# Fitting a nanobody to the helices and loops of ribonuclease VapC

A binding site that mixes oily side chains with exposed backbone poses an awkward chemical problem. The former favor nonpolar company, while the latter needs hydrogen-bond partners to replace any water that a binder displaces. This site on ribonuclease VapC from Acidimicrobiales had both, plus an acidic side chain, and the binder was a 112-residue nanobody.

Target sequence: MAGLIVVDASALIAYLDAEDTHHDDAMPSLIAVDRFVVHPVTLAEVLVHPVRRGTEMDVRNTLTTIGLHESPMTIDPVSLARLRVETGLKMPDTLVLATAIWHDAAVLAFDARLRAAAASRGLLAGSI

Starting nanobody: EVQLVESGGGLVQAGGSLRLSCVASGITFLPNTMAWYRQPPGNERDWVATIKGGGTYYADSVKGRFTVSRDNAKNTLYLQMNSLEPEDTATYYCWDGSRRIWGQGTLVTVSS

The two are predicted to dock like this:
Amino acid sequence: MAGLIVVDASALIAYLDAEDTHHDDAMPSLIAVDRFVVHPVTLAEVLVHPVRRGTEMDVRNTLTTIGLHESPMTIDPVSLARLRVETGLKMPDTLVLATAIWHDAAVLAFDARLRAAAASRGLLAGSI
Amino acid sequence: EVQLVESGGGLVQAGGSLRLSCVASGITFLPNTMAWYRQPPGNERDWVATIKGGGTYYADSVKGRFTVSRDNAKNTLYLQMNSLEPEDTATYYCWDGSRRIWGQGTLVTVSS
């Protein structure tokens, strides 16, 4: 779908944490799009610290309010493993890229390796 | 096809005001999320302001001086710019946050 963005965990964490070094880049990028997509497993990664603090429902509600939608993609282990081998990405970033491929969507991320893998596939979001 | 056309740019003295407009054509209603960006000469495009649902958000550099607003009946996004400074000189772009498309830009020059 035209205009669809898939977001990695570090970009979401940077949005949520005003002291994160990427906060000033992440905040405008996420609030300037109407909706964005996150795989449930990527969202779980974001929610680990909130769960330890008891704030996970507030964090989830905050993200939903700014346009988060959970991807319905089921994980095919062989396809995911092949993608990891092709790209050399760590598994969490491989899942983000797989989610973007599945949705034909652009990746919003700050990690250079993930950005490069997305760019080589024509799936990198424009300038943040 | 949806197009965004900005207008209202020009030359203005420091301390002055301008109101930019962005008219959206090819749609019945403005999308829920719209924004203004600007590109100073020789620099990258910077975020200025977002209107999203009932909320407005501003870059620190313009907070208190700029106001983003919309008129849904006219399919128009506005940026009211007050207390302009030479550092506000840029091409200003309208952004559709649903379709992720840009307008063509309008130049604002603020002279001392």

All structures and binding effects described here were computed, and none was measured. Residues are numbered sequentially along each chain, with no antibody numbering scheme. Each trial made one or two replacements in the baseline, the best design up to that point, and was compared with it.

## The backbone around the target's Asp34

In trial 1, Lys52→Leu in CDR2 was predicted to weaken binding sharply. The lysine had hydrogen-bonded to the backbone of the target's Leu30, Val33 and Ile66 while resting against Ile31 and Ile66. Leucine has no side-chain donor for those bonds, which may be why the variant had no reliable docked position. The starting design remained the baseline.

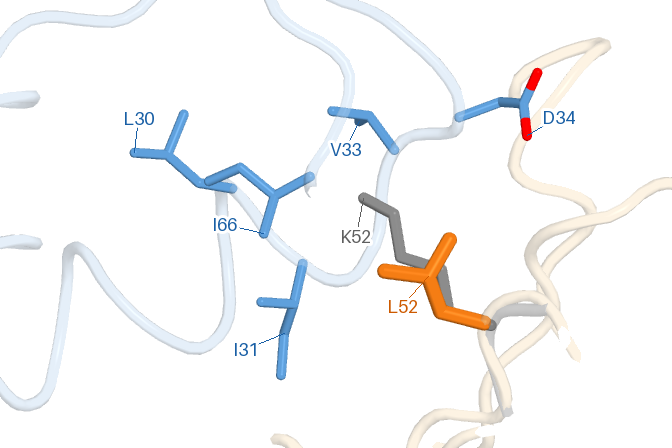
Lys52→Leu overlaid on the earlier pose, with the old side chain in gray, the new one in orange and target residues, including Leu30, Val33 and Ile66, in blue. These views use one predicted model apiece and draw its polar contacts as dashes; the description keeps to bonds found in a majority of the models.

Trial 2 combined Gly97→Asn and Arg100→Ile in CDR3, and the variant was expected to bind far less tightly than the baseline. Gly97 had made a backbone-to-backbone hydrogen bond with the target's Asp34, and Arg100 had lain against Gly3 and Ile5. No dependable complex emerged, and either replacement could have been responsible.

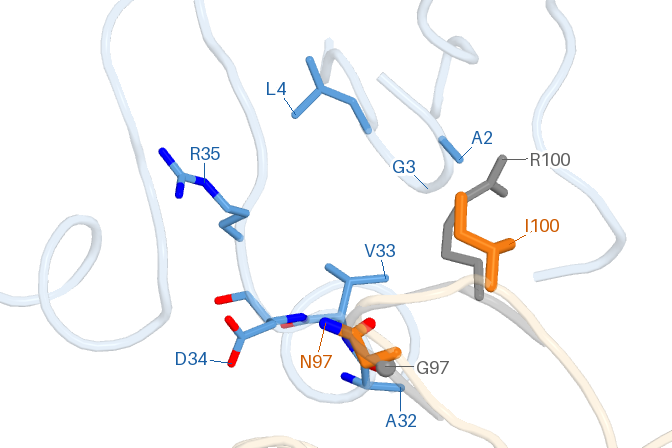
Gly97→Asn and Arg100→Ile overlaid on the earlier pose, near the target's Gly3, Leu4 and Asp34.

For trial 3, Tyr57→Leu with Gly97→Glu, the forecast was much weaker binding. Tyr57 in CDR2 had covered the target's Ile31, and leucine offers less surface for that job. Glutamate would also bring a negative charge close to the target's Asp34. Both explanations are plausible, but the pair was tested together and the pose was uncertain.

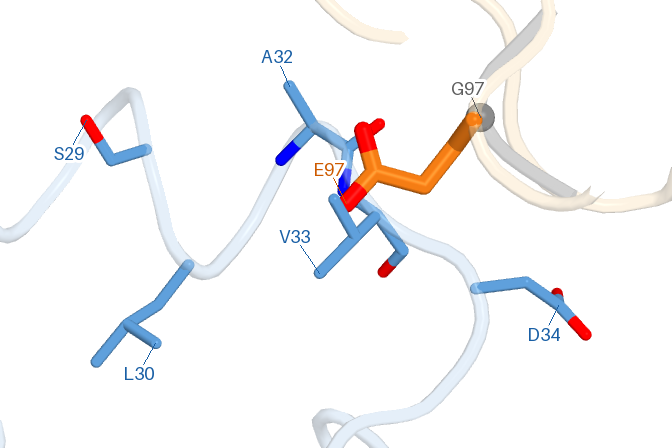
Gly97→Glu overlaid on the earlier pose, beside the target's Ala32, Val33 and Asp34.

Trial 4, Thr33→Val in CDR1, was a large loss in predicted affinity. The threonine had fitted against the target's Ala32, Val33 and Asp34 and hydrogen-bonded to Asp34. Valine has nearly the same shape, with a methyl in place of the hydroxyl, so the absence of a convincing pose suggests that the hydroxyl mattered.

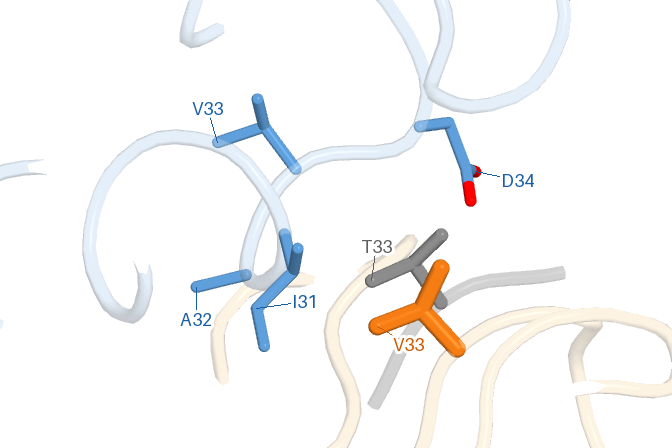
Thr33→Val beside the target's Ala32, Val33 and Asp34.

In trial 5, Lys52→Met and Gly97→Ser together greatly weakened modelled binding. Methionine resembles lysine's flexible stem but lacks the amine that had bonded to the target's backbone, while serine adds a side chain where the nanobody's backbone had met Asp34. The variant could not be placed reliably, and the two effects could not be separated.

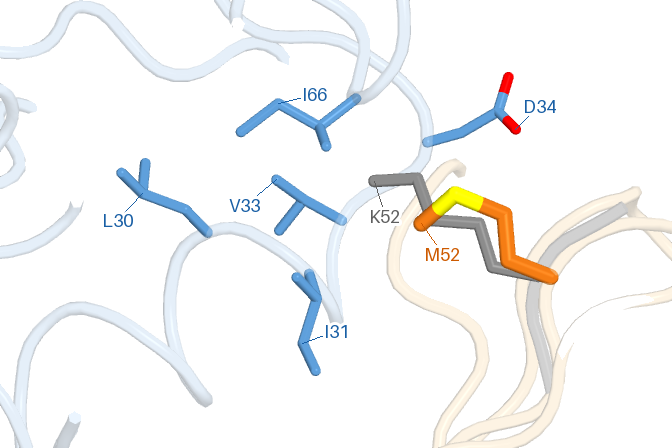
Lys52→Met overlaid on the earlier pose, among the target's Leu30, Val33 and Ile66.

## CDR3 and the target's first strand

The Arg100→Phe variant of trial 6 was predicted to bind far more tightly than the baseline. Arginine had touched the target's Gly3 and Ile5; phenylalanine kept both and added Met1, Leu4 and Val33. The nanobody's framework residue Tyr37 also gained contact with the target's Ile128. An aromatic ring probably suited this largely nonpolar patch better than a charged tip did. This variant became the baseline.

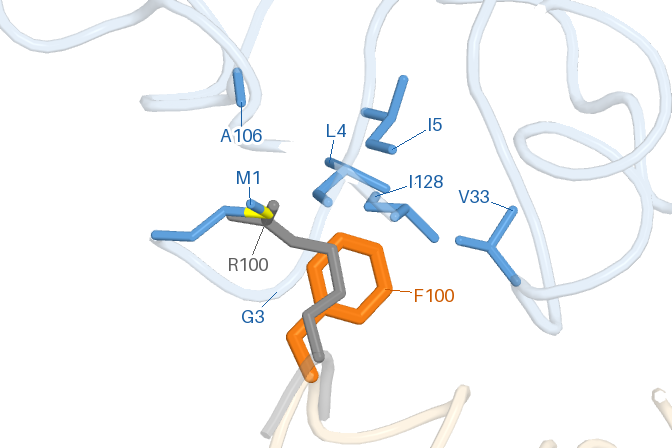
Arg100→Phe beside the target's Met1, Gly3, Leu4, Ile5 and Val33.

Trial 7 made the replacement Phe100→Gln, and the expectation was a steep drop in binding. Glutamine formed a hydrogen bond to the backbone of the target's Gly3 but gave up all of the ring's packing. Other contacts shifted too: the nanobody's Asn32 lost its bond to Asp34, and its Asp60 came near the target's like-charged Asp24. The new hydrogen bond apparently could not make up for the lost nonpolar contact, and Phe100 stayed.

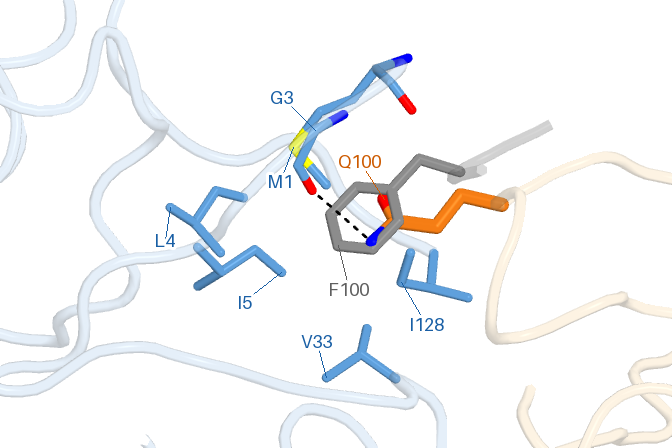
Phe100→Gln near the target's Gly3, Leu4, Ile5 and Val33.

## The face over the target's Ile31 and Ala32

Trial 8, Ala35→Tyr in CDR1, strongly reduced computed affinity. The alanine had only grazed the target's Ala32, and with tyrosine there was no trustworthy pose. The likeliest reading is that the space was too small for a ring: a light contact need not mean there is room to grow.

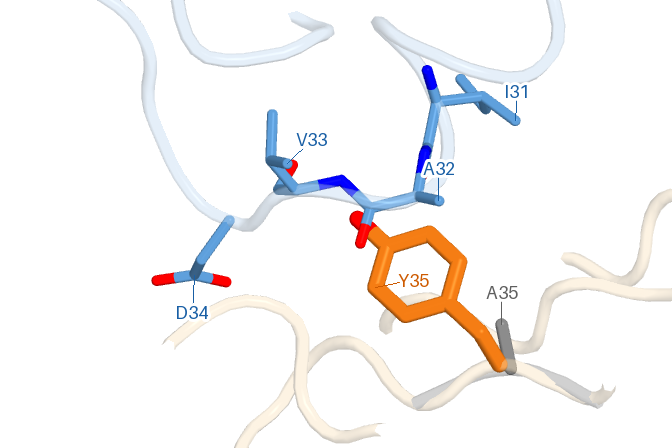
Ala35→Tyr overlaid on the earlier pose, next to the target's Ile31 and Ala32.

In trial 9, Thr50→Val in CDR2 had essentially no effect on predicted binding. Threonine had rested on the target's Ile31, and valine touched both Ile31 and Ala32. Among other small shifts, the nanobody's Trp47 lost contact with Ile31 and its Trp95 lost its packing against Ala32, so gains and losses may have cancelled. Unlike Thr33, this threonine had made no hydrogen bond to the target, which could explain the tolerance. The baseline kept Thr50.

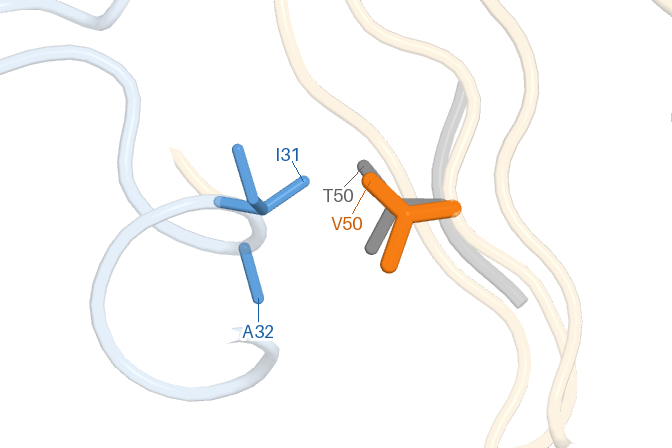
Thr50→Val against the target's Ile31 and Ala32.

Trial 10 paired Phe29→Ser with Tyr57→Trp, giving a variant expected to bind more tightly than the baseline. Position 29 in CDR1 had no persistent contact with the target before or after. Tryptophan sat on the target's Ile31, as tyrosine had, and the nanobody's Phe100 now reached Ile128. The broader ring may have covered Ile31 better, but neither replacement was tested alone. Both were carried forward.

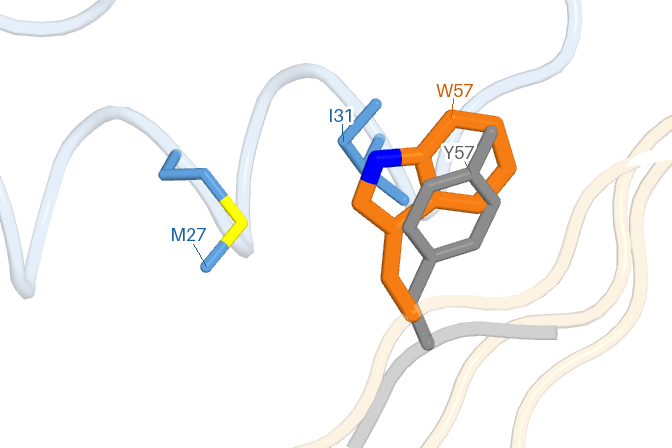
Tyr57→Trp beside the target's Met27 and Ile31.

## Contacts across the three CDRs

For trial 11, Lys52→Ala with Trp95→Tyr, the prediction was a major loss of binding. Lys52 had by then been bonding to the backbone of the target's Leu30, Ile31, Val33 and Ile66, which alanine cannot reproduce. Trp95 in CDR3 had hydrogen-bonded to the backbone of Ala32 and nestled against Ala32 and Ile128, and tyrosine would put its donor in a different place. No clear pose remained to show which replacement mattered more.

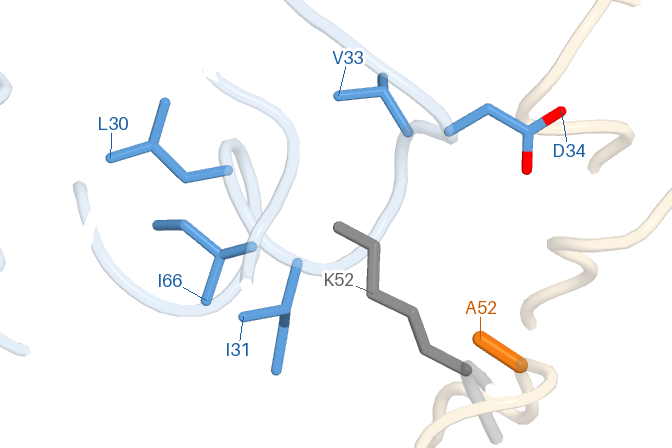
Lys52→Ala near the target's Leu30, Ile31, Val33 and Ile66.

Trial 12, Thr50→Lys with Phe100→Val, cut modelled affinity heavily. Lysine put a long, charged side chain where threonine had met the target's Ile31. Valine was probably too short to span the ring's contacts with Gly3, Leu4, Ile5, Val33 and Ile128. The docking was uncertain, and the loss belongs only to the pair.

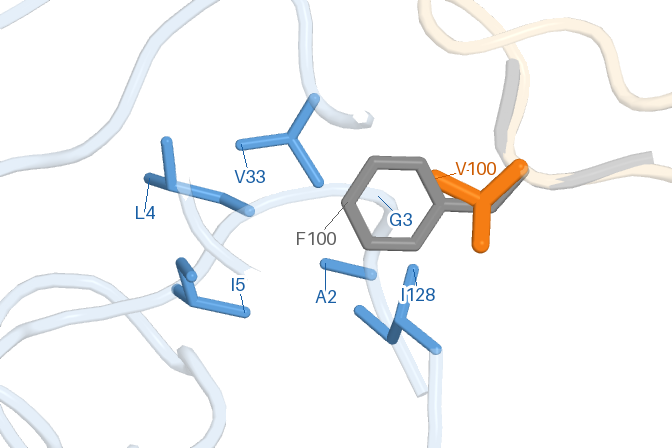
Phe100→Val overlaid on the earlier pose, near the target's Leu4, Ile5, Val33 and Ile128.

In trial 13, Thr33→Asp and Gly97→Phe were predicted to weaken binding severely. Both original residues had hydrogen-bonded to the target's Asp34. Aspartate would face it with a like charge, and phenylalanine could crowd the close approach of the two backbones. Either might explain why the variant found no credible pose.

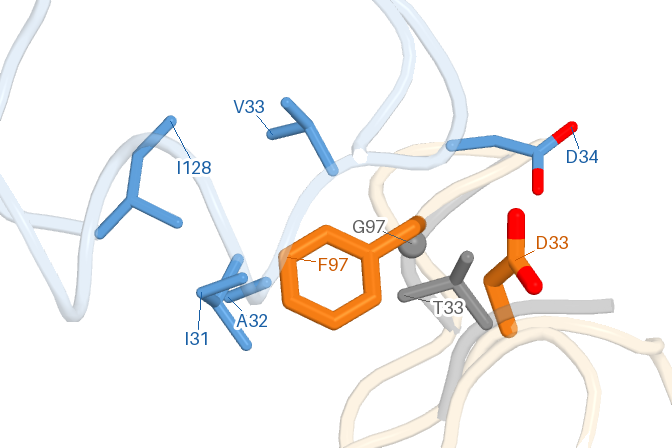
Thr33→Asp and Gly97→Phe overlaid on the earlier pose, around the target's Ala32, Val33 and Asp34.

Trial 14 was the reversion Phe100→Arg, and this variant was expected to bind less tightly than the baseline. Arginine kept the target's Gly3 and Ile5 but lost Leu4, Val33 and Ile128. The nanobody's Ser98 gained a hydrogen bond to Asp34, while its Lys52 lost one to Leu30. The direction agreed with trial 6, again suggesting that broad nonpolar coverage counted here, and Phe100 was retained.

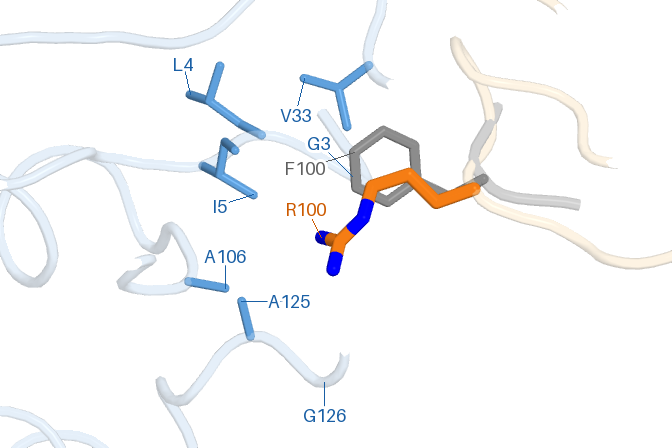
Phe100→Arg beside the target's Gly3, Leu4, Ile5 and Val33.

For trial 15, Lys52→Gln, the calculations pointed to far weaker binding, and the complex had no well-defined pose. Glutamine can donate hydrogen bonds, but it is shorter than lysine and neutral. It presumably could not stand in for a charged amine among the backbone groups of the target's Leu30, Ile31, Val33 and Ile66.

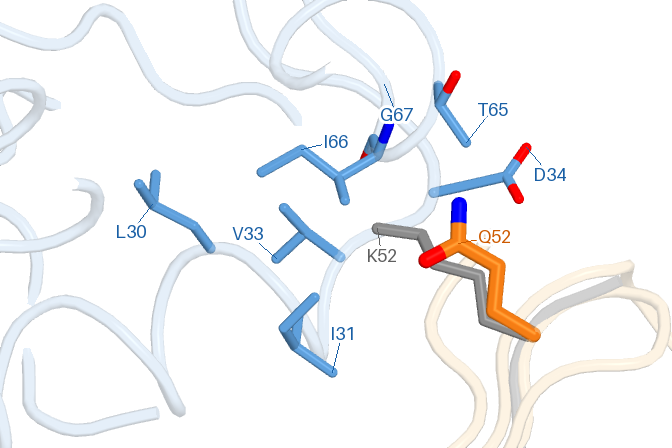
Lys52→Gln overlaid on the earlier pose, among the target's Leu30, Ile31, Val33 and Ile66.

## From the target's Thr65 to its Asp34

Trial 16, Gly55→Met in CDR2, raised predicted affinity. Glycine had made no lasting contact with the target, whereas methionine reached Thr65. The nanobody's Thr33 also gained a backbone hydrogen bond to Asp34, although Lys52 lost its bond to Leu30 and Phe100 lost contact with Ile128. The flexible side chain probably helped by extending the interface over a neighboring helix. Met55 joined the baseline.

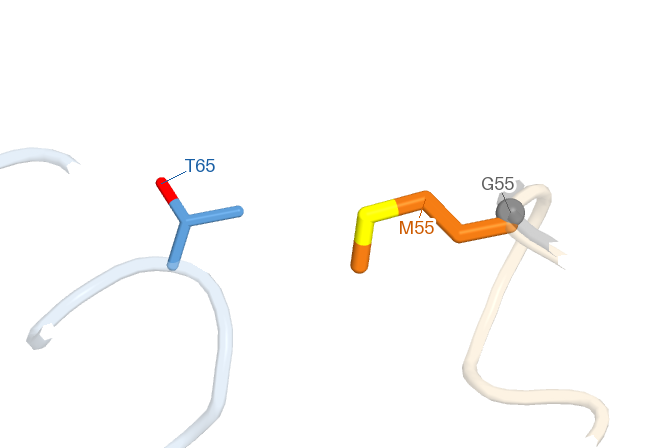
Gly55→Met next to the target's Thr65.

In trial 17, Lys52→Arg markedly weakened computed binding. Arginine preserved the positive charge, the contact with the target's Ile31 and the hydrogen bonds to the backbone of Ile31, Val33 and Ile66. It lost the packing against Ile66, however, and the nanobody's Met55 came away from Thr65. The bulkier tip may have disturbed the local fit, though these contacts hardly account for so large a loss.

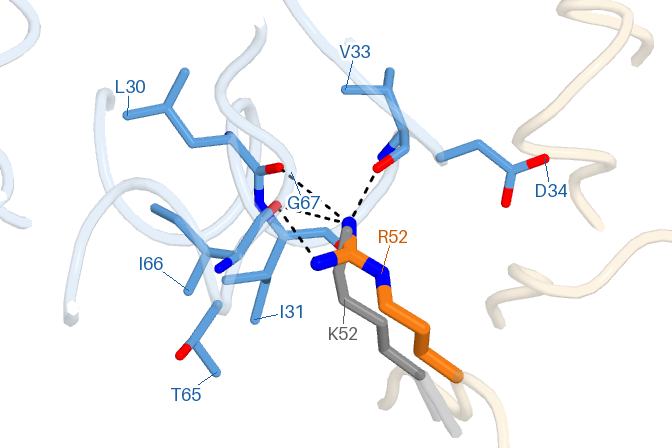
Lys52→Arg among the target's Ile31, Val33, Thr65 and Ile66.

The Thr33→Lys variant of trial 18 was predicted to bind far less tightly than the baseline. Threonine had sat against the target's Ala32, Val33 and Asp34, bonding to Asp34 through both side chain and backbone. Although lysine complements that residue's charge, no secure pose was found, perhaps because its long side chain could not fit where the compact threonine had.

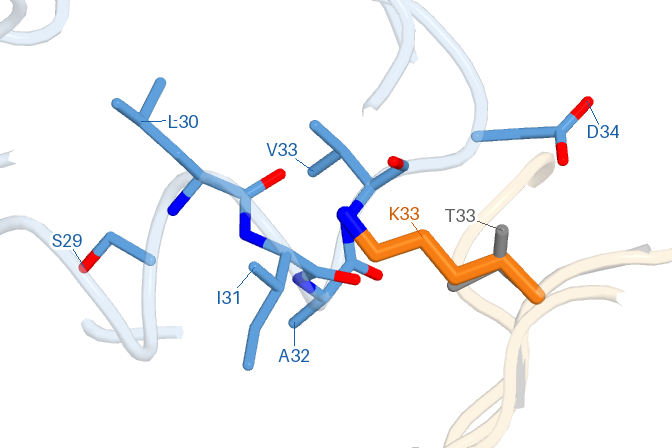
Thr33→Lys overlaid on the earlier pose, beside the target's Ala32, Val33 and Asp34.

For trial 19, Thr33→Leu, the forecast was again much weaker binding, with the pose unresolved. Leucine adds bulk against the target's Ala32 and Val33 and offers no hydroxyl to Asp34. Together with the valine and lysine results, this suggests that the position needed a small, hydrogen-bonding side chain.

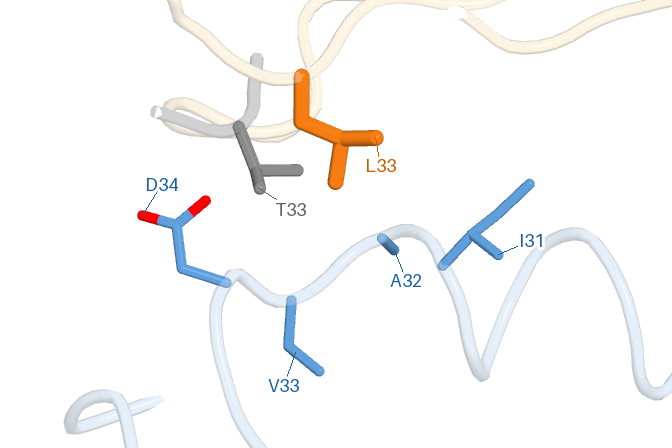
Thr33→Leu beside the target's Ala32, Val33 and Asp34.

## What this target wants from a binder

The best design was the one from trial 16, carrying Phe29→Ser, Gly55→Met, Tyr57→Trp and Arg100→Phe. It had a confidently modelled interface and was predicted to bind far better than the starting nanobody.

Final nanobody: EVQLVESGGGLVQAGGSLRLSCVASGITSLPNTMAWYRQPPGNERDWVATIKGGMTWYADSVKGRFTVSRDNAKNTLYLQMNSLEPEDTATYYCWDGSRFIWGQGTLVTVSS

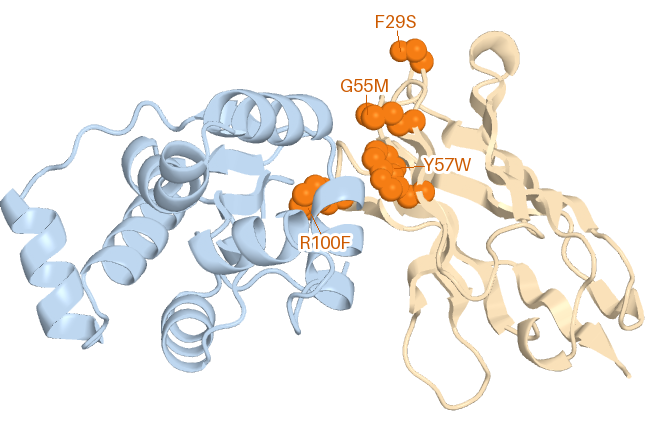
The final complex, with the target in pale blue, the nanobody in pale orange and the side chains that differ from the start as orange spheres.

The predictions favored a precise polar center. On the nanobody, that meant lysine at 52 to meet the backbone of the target's Ile31, Val33 and Ile66, and threonine at 33 to bond with Asp34. Gly97 and Trp95 supplied further hydrogen bonds to the target's backbone and look worth keeping, although they were only ever replaced alongside other residues.

Around that center, the predictions favored nonpolar coverage: phenylalanine at 100 over the target's Leu4, Ile5 and Val33, and methionine at 55 against Thr65. The target's Ile31 was covered by the nanobody's Trp47, Thr50 and Trp57. Valine served about equally well at 50, and the gain with Trp57 was seen only in company with Ser29.

The modelled results argued against a bulky ring at the nanobody's position 35, a polar or charged side chain at 100, and every substitute tried for Thr33 or Lys52, even ones as similar as valine and arginine.